Student: The target is an archaeal STAS domain-containing protein, possibly just one domain of it. Its sequence is: MYKLEFLGDNNFYLKVIGNFPPTVAETFKDEFLKKTEDLDSFSVIVDLSNADLVRLSSIDIILDLLKENNKKLTKSAYIIIHNPPLSEELKYVIEEAKSPKRKIVKSLKEAKKWIGIKDVIIHREDSE

The starting binder is an antibody Fv: VH: QVQLQQSGPGLVKPSGTLSLTCAVSGASISKGYLWSWVRQSPGRGLEWIGGILNGRIAVYSPSLKSRVTMSVDQPKNQFSLHLTSVTAADTAVYYCARFGDDSGYWGQGTLVTVSS VL: DIQLTQSPSSLSVSVGDRVTITCRASQAIYNFLAWYQQKPGKAPKLLLYAASNLQSGVPSRFSGSGSGTDFTLTISSLQPEDFATYYCQHQSLRRFFGGGTKVEIK

A model of the two together, with the target as the first chain:
């Protein structure tokens, strides 16, 4: 399951809850591409604090999405708290996408700092 | 289908390098699977050594990382294990395997003995 | 690193018995757990994946349950061909195994 929130100024917040199976990954890919089709650039906070491991079958879908987004992406931050196996998977994904604009962080505060926003209220942060 | 056929020497001298190759038929090693090596020493269980994801990125067991390398020969559709500085503790049956979300294919196993 | 602890380490059972084997993970792994069967001199064979999904060709007497840290493999009525060693495996990039459970004839 995921929740997507537009934060204004071409910034997005994505929260992933549980695993990210291929069907959910495809649904997210379609929604995000549609919401960003008219934007020249955007930044994303990806909140993985309530996520489990990503299935190997979803890795290819995620890599395709990251490659598609590379031209428009300004910065993204991935929040992982106390999940070494998920952190290992994401390091592989970011490295394979060859994208220095993407960073793993340990808190929302660090994520906001990385993408360059402050004092933004994120309504979907508390989702279970 | 998918078949994994192992080759390599069954005897290695102490301090030497253990080298095994796994030939794959019925699937491409560049697919989104974890092409792995697993060993089983006498009186012990299965130990995952490492794998190559998508034929490109190696991931190794932390306990063996300093002594292990893995490589891919894409034209031959083969992947290989190299374990350096072997001792008697490395005597085991070695398997190659393909791990997916819903699959696990295995080679037949190769007993490798480390002895002078 | 994820540690998988299987119990018991061995079982002495009869044909027709219900067999239950447990696997505990040192931290939550959702349902990313596989079960393998291994007979002497043979490579392991996948029985279940994602904790509860039966692999094609595996008899329905095998079932799996659990999520998070506690997982079980159940054989509802043991058959002669089920005497083997059973391993759980974490289904991540690092494919660590449990210590195994040997199911042997009483």
């Amino acid at each position: 399951m995921y929740k997507l929130e537009f934060l204004g100024d071409n910034n997005f917040y994505l929260k992933v809850i549980g695993n990210f199976p291929p069907t959910v990954a495809e649904t997210f890919k379609d929604e995000f591409l549609k919401k960003t089709e008219d934007l020249d650039s955007f930044s994303v906070i990806v909140d993985l604090s309530n996520a489990d491991l990503v299935r190997l079958s979803s890795i290819d879908i995620i890599l395709d999405l990251l490659k598609e987004n590379n031209k428009k992406l300004t910065k993204s931050a991935y929040i992982i708290i106390h999940n070494p196996p998920l952190s290992e998977e994401l390091k592989y994904v970011i490295e394979e996408a060859k994208s220095p604009k993407r960073k793993i962080v340990k808190s929302l505060k660090e994520a906001k700092k990385w993408i360059g926003i402050k004092d933004v209220i994120i309504h979907r942060e508390d989702s279970e | 289908q998918v078949q994994l056929q192992q080759s390599g020497p069954g005897l290695v001298k102490p301090s030497g390098t253990l080298s095994l190759t796994c030939a794959v038929s019925g699937a491409s090693i560049s697919k989104g699977y974890l092409w792995s090596w697993v060993r089983q020493s006498p009186g012990r269980g299965l130990e995952w050594i490492g794998g190559i994801l998508n034929g490109r990125i190696a991931v190794y067991s932390p306990s063996l990382k300093s002594r292990v390398t893995m490589s891919v020969d894409q034209p031959k559709n083969q992947f290989s294990l190299h374990l350096t500085s072997v001792t008697a503790a490395d005597t085991a049956v070695y398997y190659c395997a393909r791990f997916g979300d819903d699959s696990g294919y295995w080679g037949q196993g190769t007993l490798v003995t480390v002895s002078s | 690193d994820i540690q998988l602890t299987q119990s018991p380490s061995s079982l002495s059972v009869s044909v027709g018995d219900r067999v239950t084997i447990t696997c505990r993970a040192s931290q939550a792994i959702y349902n990313f757990l596989a079960w393998y069967q291994q007979k002497p001199g043979k490579a392991p064979k996948l029985l279940l994946y994602a904790a509860s999904n039966l692999q094609s060709g595996v008899p329905s007497r095998f079932s799996g349950s659990g999520s998070g840290t506690d997982f079980t493999l159940t054989i509802s009525s043991l058959q002669p061909e089920d005497f083997a060693t059973y391993y759980c495996q974490h289904q991540s990039l690092r494919r660590f195994f449990g210590g195994g459970t040997k199911v042997e004839i009483k």

Where is the site?

Tutor: It spans helices within target residues Leu56 to Lys67 and Pro85 to Glu96, plus neighbouring loops. Binder residues take H: for heavy or L: for light, numbered sequentially along each chain, and target residues have no prefix. All structures and outcomes here are computed, and none is confirmed by experiment. Each step is compared with the baseline, the best design so far.

Student: The first step pairs H:p.Asp101Trp in CDR-H3 with L:p.Gln27Phe in CDR-L1. What do the original residues touch?

Tutor: The starting design has no reliable placement on the target, so we cannot say. The pair ranks worse, and with the pose still uncertain, no contact explains why.

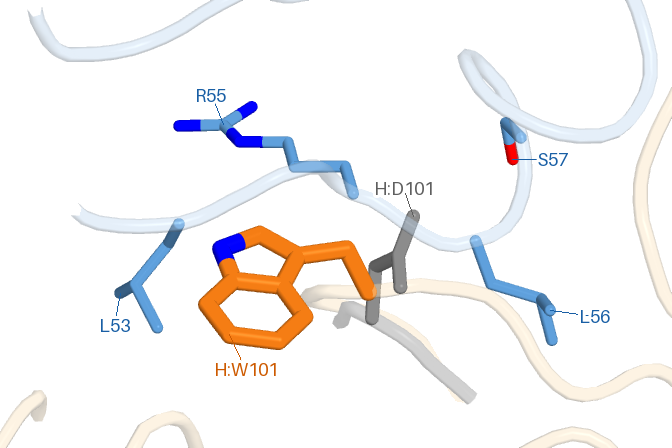
H:p.Asp101Trp near target Leu53, Arg55, Leu56 and Ser57, with the old side chain gray, the new one orange and the target's residues blue. Only one of the repeated predictions is pictured each time, with dashes for its possible hydrogen bonds; the description keeps to bonds found in a majority of the models.

Student: What about H:p.Val59Gly in CDR-H2 with L:p.Leu93Ala in CDR-L3?

Tutor: Neither original has known partners. The predicted effect is negative, and the pose stays unresolved. Both edits remove hydrophobic surface, which may matter, but their effects cannot be separated.

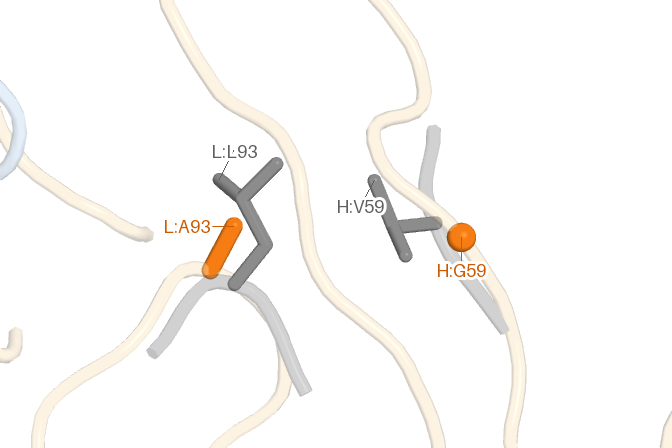
L:p.Leu93Ala and H:p.Val59Gly, with the old binder laid onto the new pose and no target residue close enough to draw.

Student: And L:p.Leu93His alone?

Tutor: Replacing that unplaced leucine with a polar ring ranks worse. No dependable contacts emerge, though the position may prefer a hydrophobic side chain.

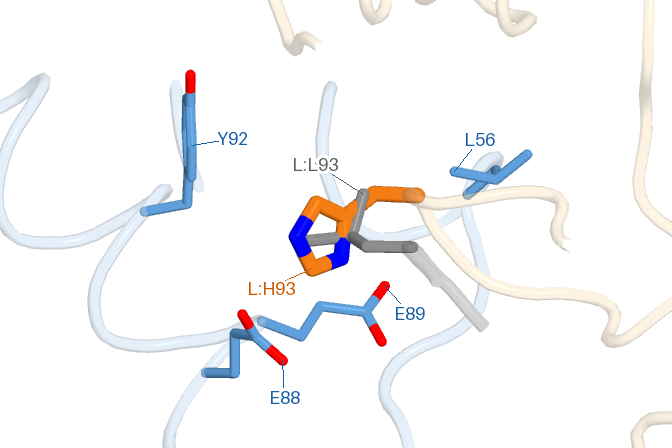
L:p.Leu93His near target Leu56, Glu88, Glu89 and Tyr92.

Student: How does H:p.Asp101Pro fare?

Tutor: The aspartate's partners remain unknown. This variant is predicted to bind worse and has no settled pose. Proline removes the charge and restricts the backbone, and either could hurt the loop.

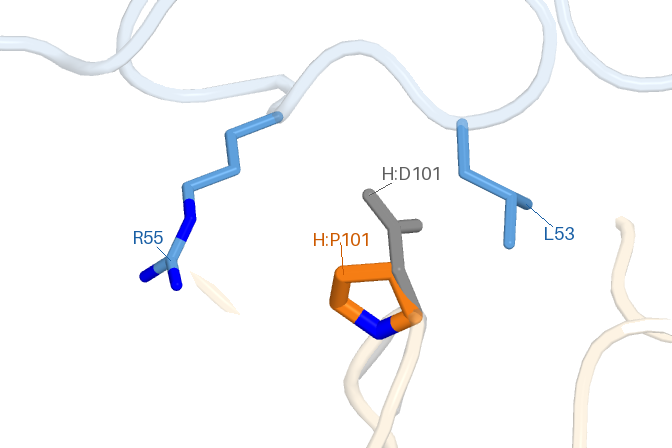
H:p.Asp101Pro near target Leu53 and Arg55, with the old binder laid onto the new pose.

Student: Suppose we combine H:p.Asp101Ser with L:p.Asn31Arg in CDR-L1?

Tutor: Neither starting residue has a contact we can trust. Together the edits are predicted to destabilize the complex. They make the binder more positive, but the placement is too doubtful to blame charge.

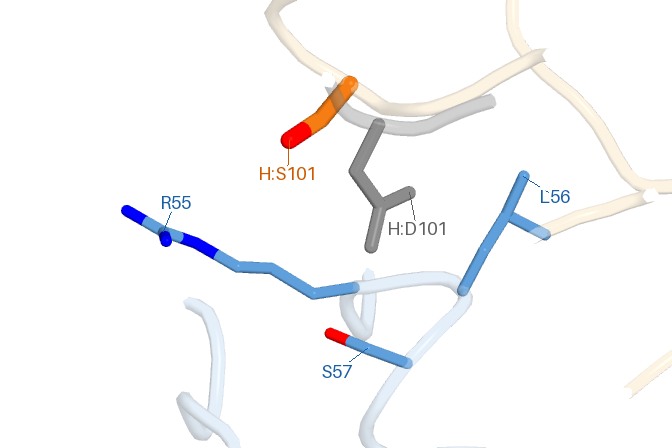
H:p.Asp101Ser near target Arg55, Leu56 and Ser57.

Student: What happens with H:p.Arg56His in CDR-H2 plus H:p.Asp101Trp?

Tutor: Both edits replace charged residues with no assigned partners. The design ranks worse and remains unplaced. Tryptophan has now appeared in two losing pairs, though never alone.

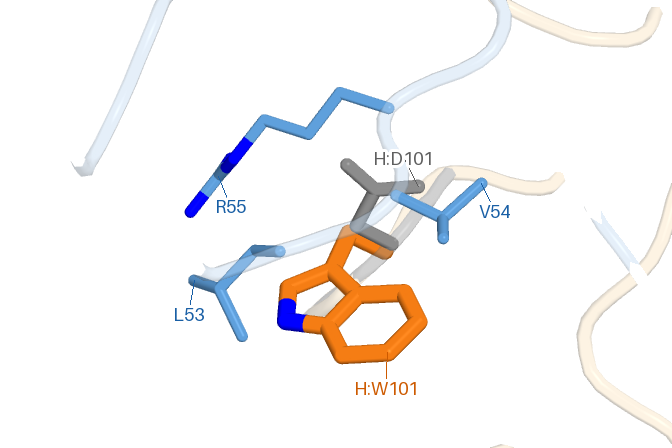
H:p.Asp101Trp near target Leu53, Val54 and Arg55, with the old binder laid onto the new pose.

Student: And keeping those charges, with H:p.Arg56Lys and H:p.Asp101Glu?

Tutor: From the same unplaced residues, the predicted effect is again negative, with no firm pose. Side-chain length or shape may matter beyond charge at one or both positions.

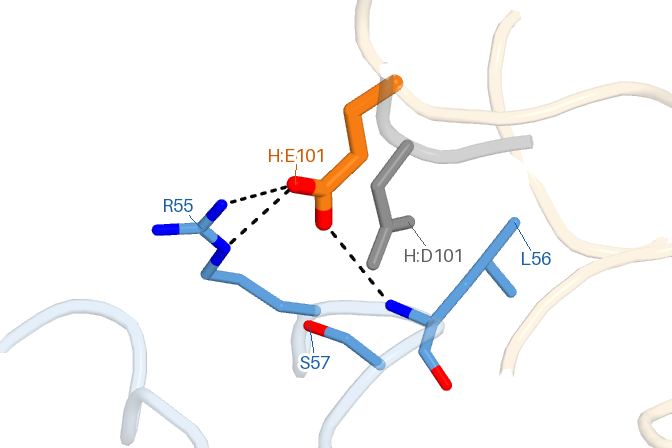
H:p.Asp101Glu near target Arg55, Leu56 and Ser57.

Student: What does L:p.Phe32Trp do in CDR-L1?

Tutor: The phenylalanine has no established contacts. The ranking is essentially unchanged, and the pose is still doubtful. The larger ring seems tolerated, but the starting design remains the baseline.

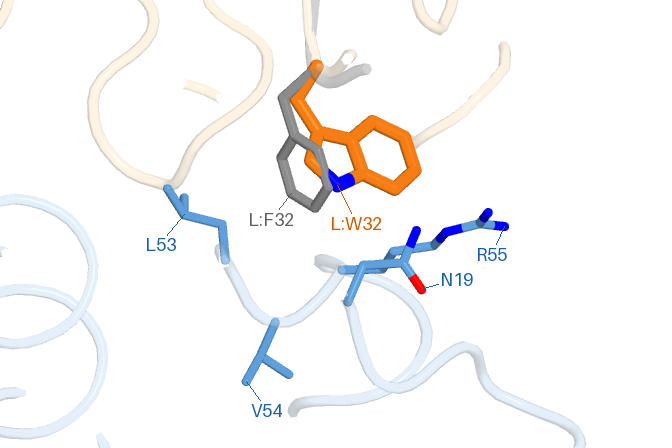
L:p.Phe32Trp near target Asn19, Leu53, Val54 and Arg55.

Student: Next is H:p.Ile57Leu in CDR-H2.

Tutor: The isoleucine's partners are likewise unknown. This design ranks better and becomes the baseline. A credible pose appears, with H:Leu57 resting against target Tyr92 and Glu96. Leucine branches farther from the backbone, which may let it fit that helix more comfortably.

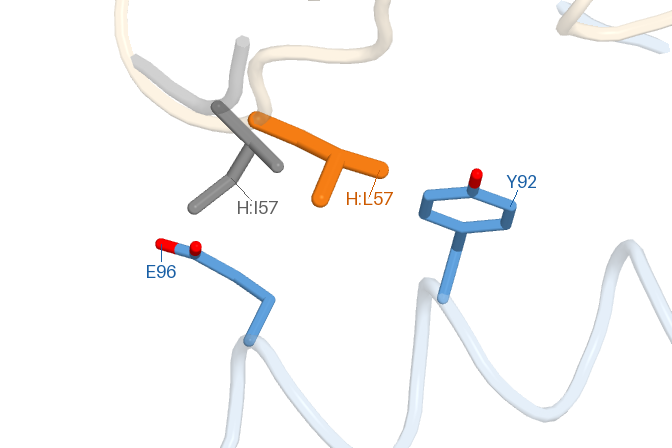
H:p.Ile57Leu near target Tyr92 and Glu96, with the old binder laid onto the new pose.

Student: How about H:p.Leu34Ile in CDR-H1 with H:p.Leu53Phe in CDR-H2?

Tutor: Both leucines touch target Leu56, and H:Leu53 also meets Ile59. The pair is predicted to bind worse, and the pose becomes unreliable. This hydrophobic patch may be sensitive to shape, though either edit could be responsible.

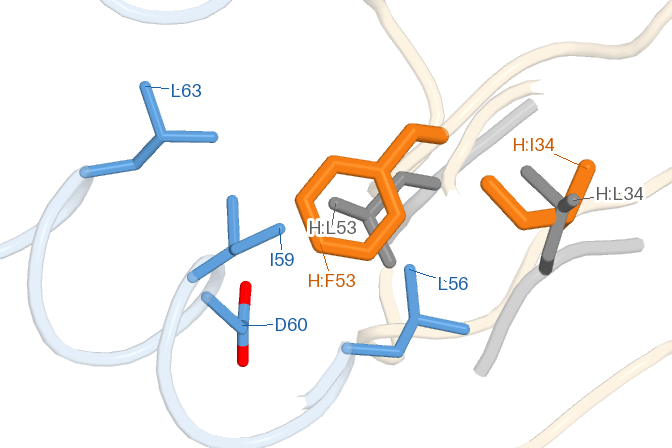
H:p.Leu53Phe and H:p.Leu34Ile near target Leu56, Ile59, Asp60 and Leu63.

Student: And H:p.Leu57Val with L:p.Phe32Tyr?

Tutor: H:Leu57 lies against Tyr92 and Glu96, while L:Phe32 nestles among target Asn19, Leu53, Val54 and Arg55. The result ranks worse, with no trustworthy placement. Valine branches early, as isoleucine does, and may fit poorly, but tyrosine's added hydroxyl could also contribute.

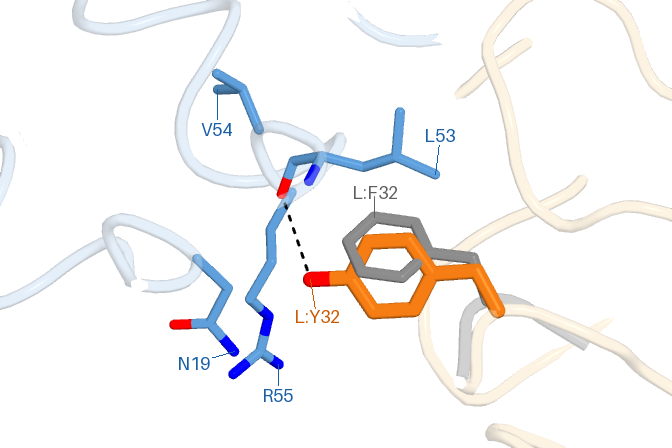
L:p.Phe32Tyr near target Asn19, Leu53, Val54 and Arg55.

Student: What comes of H:p.Tyr33Phe in CDR-H1?

Tutor: The tyrosine only grazes target Leu56. The predicted effect is about neutral, so the baseline stays. Phenylalanine makes no lasting contact, suggesting that the hydroxyl contributes little.

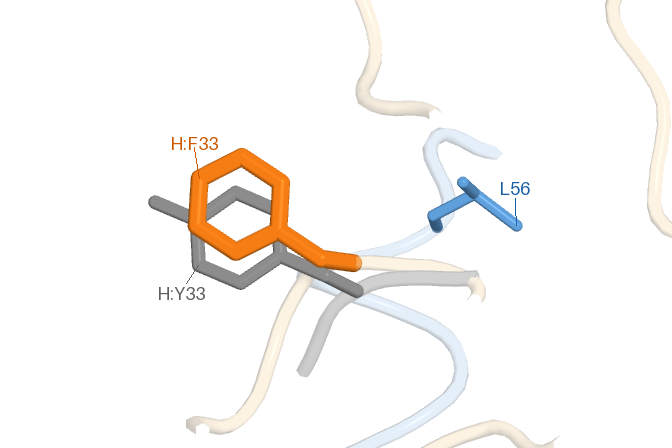
H:p.Tyr33Phe near target Leu56.

Student: Now take L:p.Gln27Ile with L:p.Asn31Asp.

Tutor: The glutamine touches target Pro84, and the asparagine has no consistent partner. This design ranks far better, and both edits enter the baseline. L:Ile27 covers Pro84 and Pro85, L:Asp31 forms a salt bridge with target Arg55, and H:Asn54 gains contact with Leu63. Hydrophobic packing on proline rings and pairing opposite charges both plausibly help, but neither edit is tested alone.

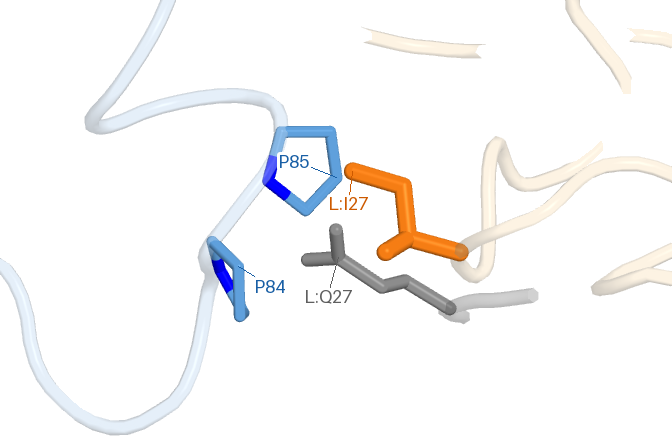
L:p.Gln27Ile near target Pro84 and Pro85.

Student: What about H:p.Gly55Phe in CDR-H2?

Tutor: The glycine has no steady hold on the target. The edit is predicted to stabilize the complex and is carried forward. Phenylalanine has no steady partner either, but nearby H:Leu57 regains contact with Tyr92. The benefit may come indirectly through loop shape, which the contacts cannot establish.

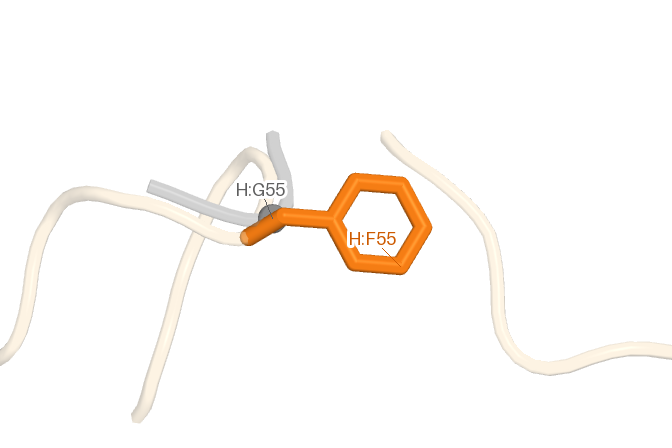
H:p.Gly55Phe, with no target residue close enough to draw.

Student: And H:p.Lys31Tyr in CDR-H1 with L:p.Asp31Tyr?

Tutor: H:Lys31 forms a salt bridge with target Asp64, as L:Asp31 does with Arg55. The variant ranks far worse, so the baseline stands. H:Tyr31 leans on Asp60, L:Tyr31 hydrogen-bonds to Asn19, and H:Asp101 gains packing against Arg55. However, both salt bridges vanish. H:Leu34 also loses target Leu56, H:Leu53 loses Leu63, and H:Asn54 loses its hydrogen bond to the Asp60 backbone. Neutral rings apparently cannot make up for the charge pairs, though each edit's share is unknown.

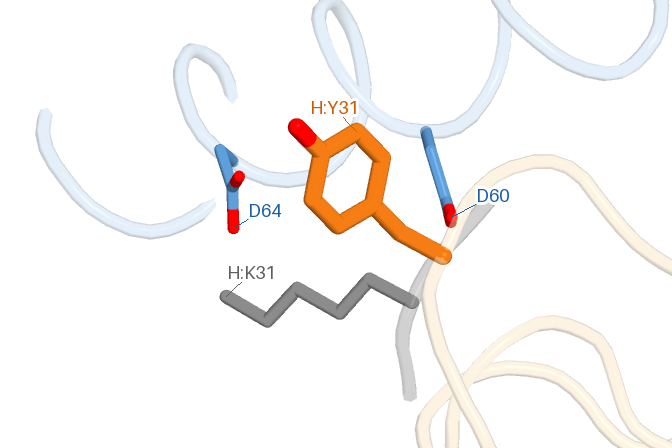
H:p.Lys31Tyr near target Asp60 and Asp64.

Student: Which design is best overall?

Tutor: The one carrying H:p.Ile57Leu, L:p.Gln27Ile, L:p.Asn31Asp and H:p.Gly55Phe. It ranks far better than the start, with moderate confidence in its predicted interface. Its sequence is: VH: QVQLQQSGPGLVKPSGTLSLTCAVSGASISKGYLWSWVRQSPGRGLEWIGGILNFRLAVYSPSLKSRVTMSVDQPKNQFSLHLTSVTAADTAVYYCARFGDDSGYWGQGTLVTVSS VL: DIQLTQSPSSLSVSVGDRVTITCRASIAIYDFLAWYQQKPGKAPKLLLYAASNLQSGVPSRFSGSGSGTDFTLTISSLQPEDFATYYCQHQSLRRFFGGGTKVEIK

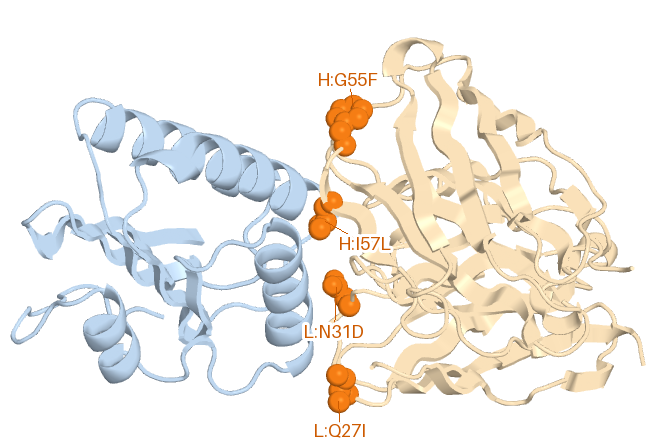
The final complex, with the target pale blue, the binder pale orange and the side chains that differ from the start as orange spheres.

Student: So what does this target want from a binder?

Tutor: The predictions favor hydrophobic packing flanked by matched charges. H:Leu34 and H:Leu53 cover target Leu56, with H:Leu53 extending to Ile59 and Leu63. H:Leu57 meets Leu63, Tyr92 and Glu96, and H:Val59 adds contact with Tyr92. On the light chain, L:Leu93 reaches Ile59 and Glu89, while L:Ile2 and L:Ile27 sit against Pro85. The aromatic L:Tyr30 and L:Phe32 cover the target loop from Asp52 to Arg55.

Among polar contacts, the favored design sets the positive H:Lys31 and H:Arg56 against Asp64, although H:Arg56 also lies near the like-charged Lys67. The negative L:Asp31 answers Arg55. H:Asn54 hydrogen-bonds to Asp60 and Asp64, the H:Gly32 backbone to Asp60, and H:Asp101 to Ser57 and the target's Leu56 backbone. H:Phe55 is favored too, seemingly indirectly.

The predictions argue against trading both salt-bridging residues at position 31 for tyrosines, reshaping H:Leu34 and H:Leu53 together, or putting early-branching side chains in place of H:Leu57. Every variant replacing H:Asp101 or L:Leu93 also ranks worse, though mostly in pairs and always with uncertain poses, so keeping those two is more tentative advice.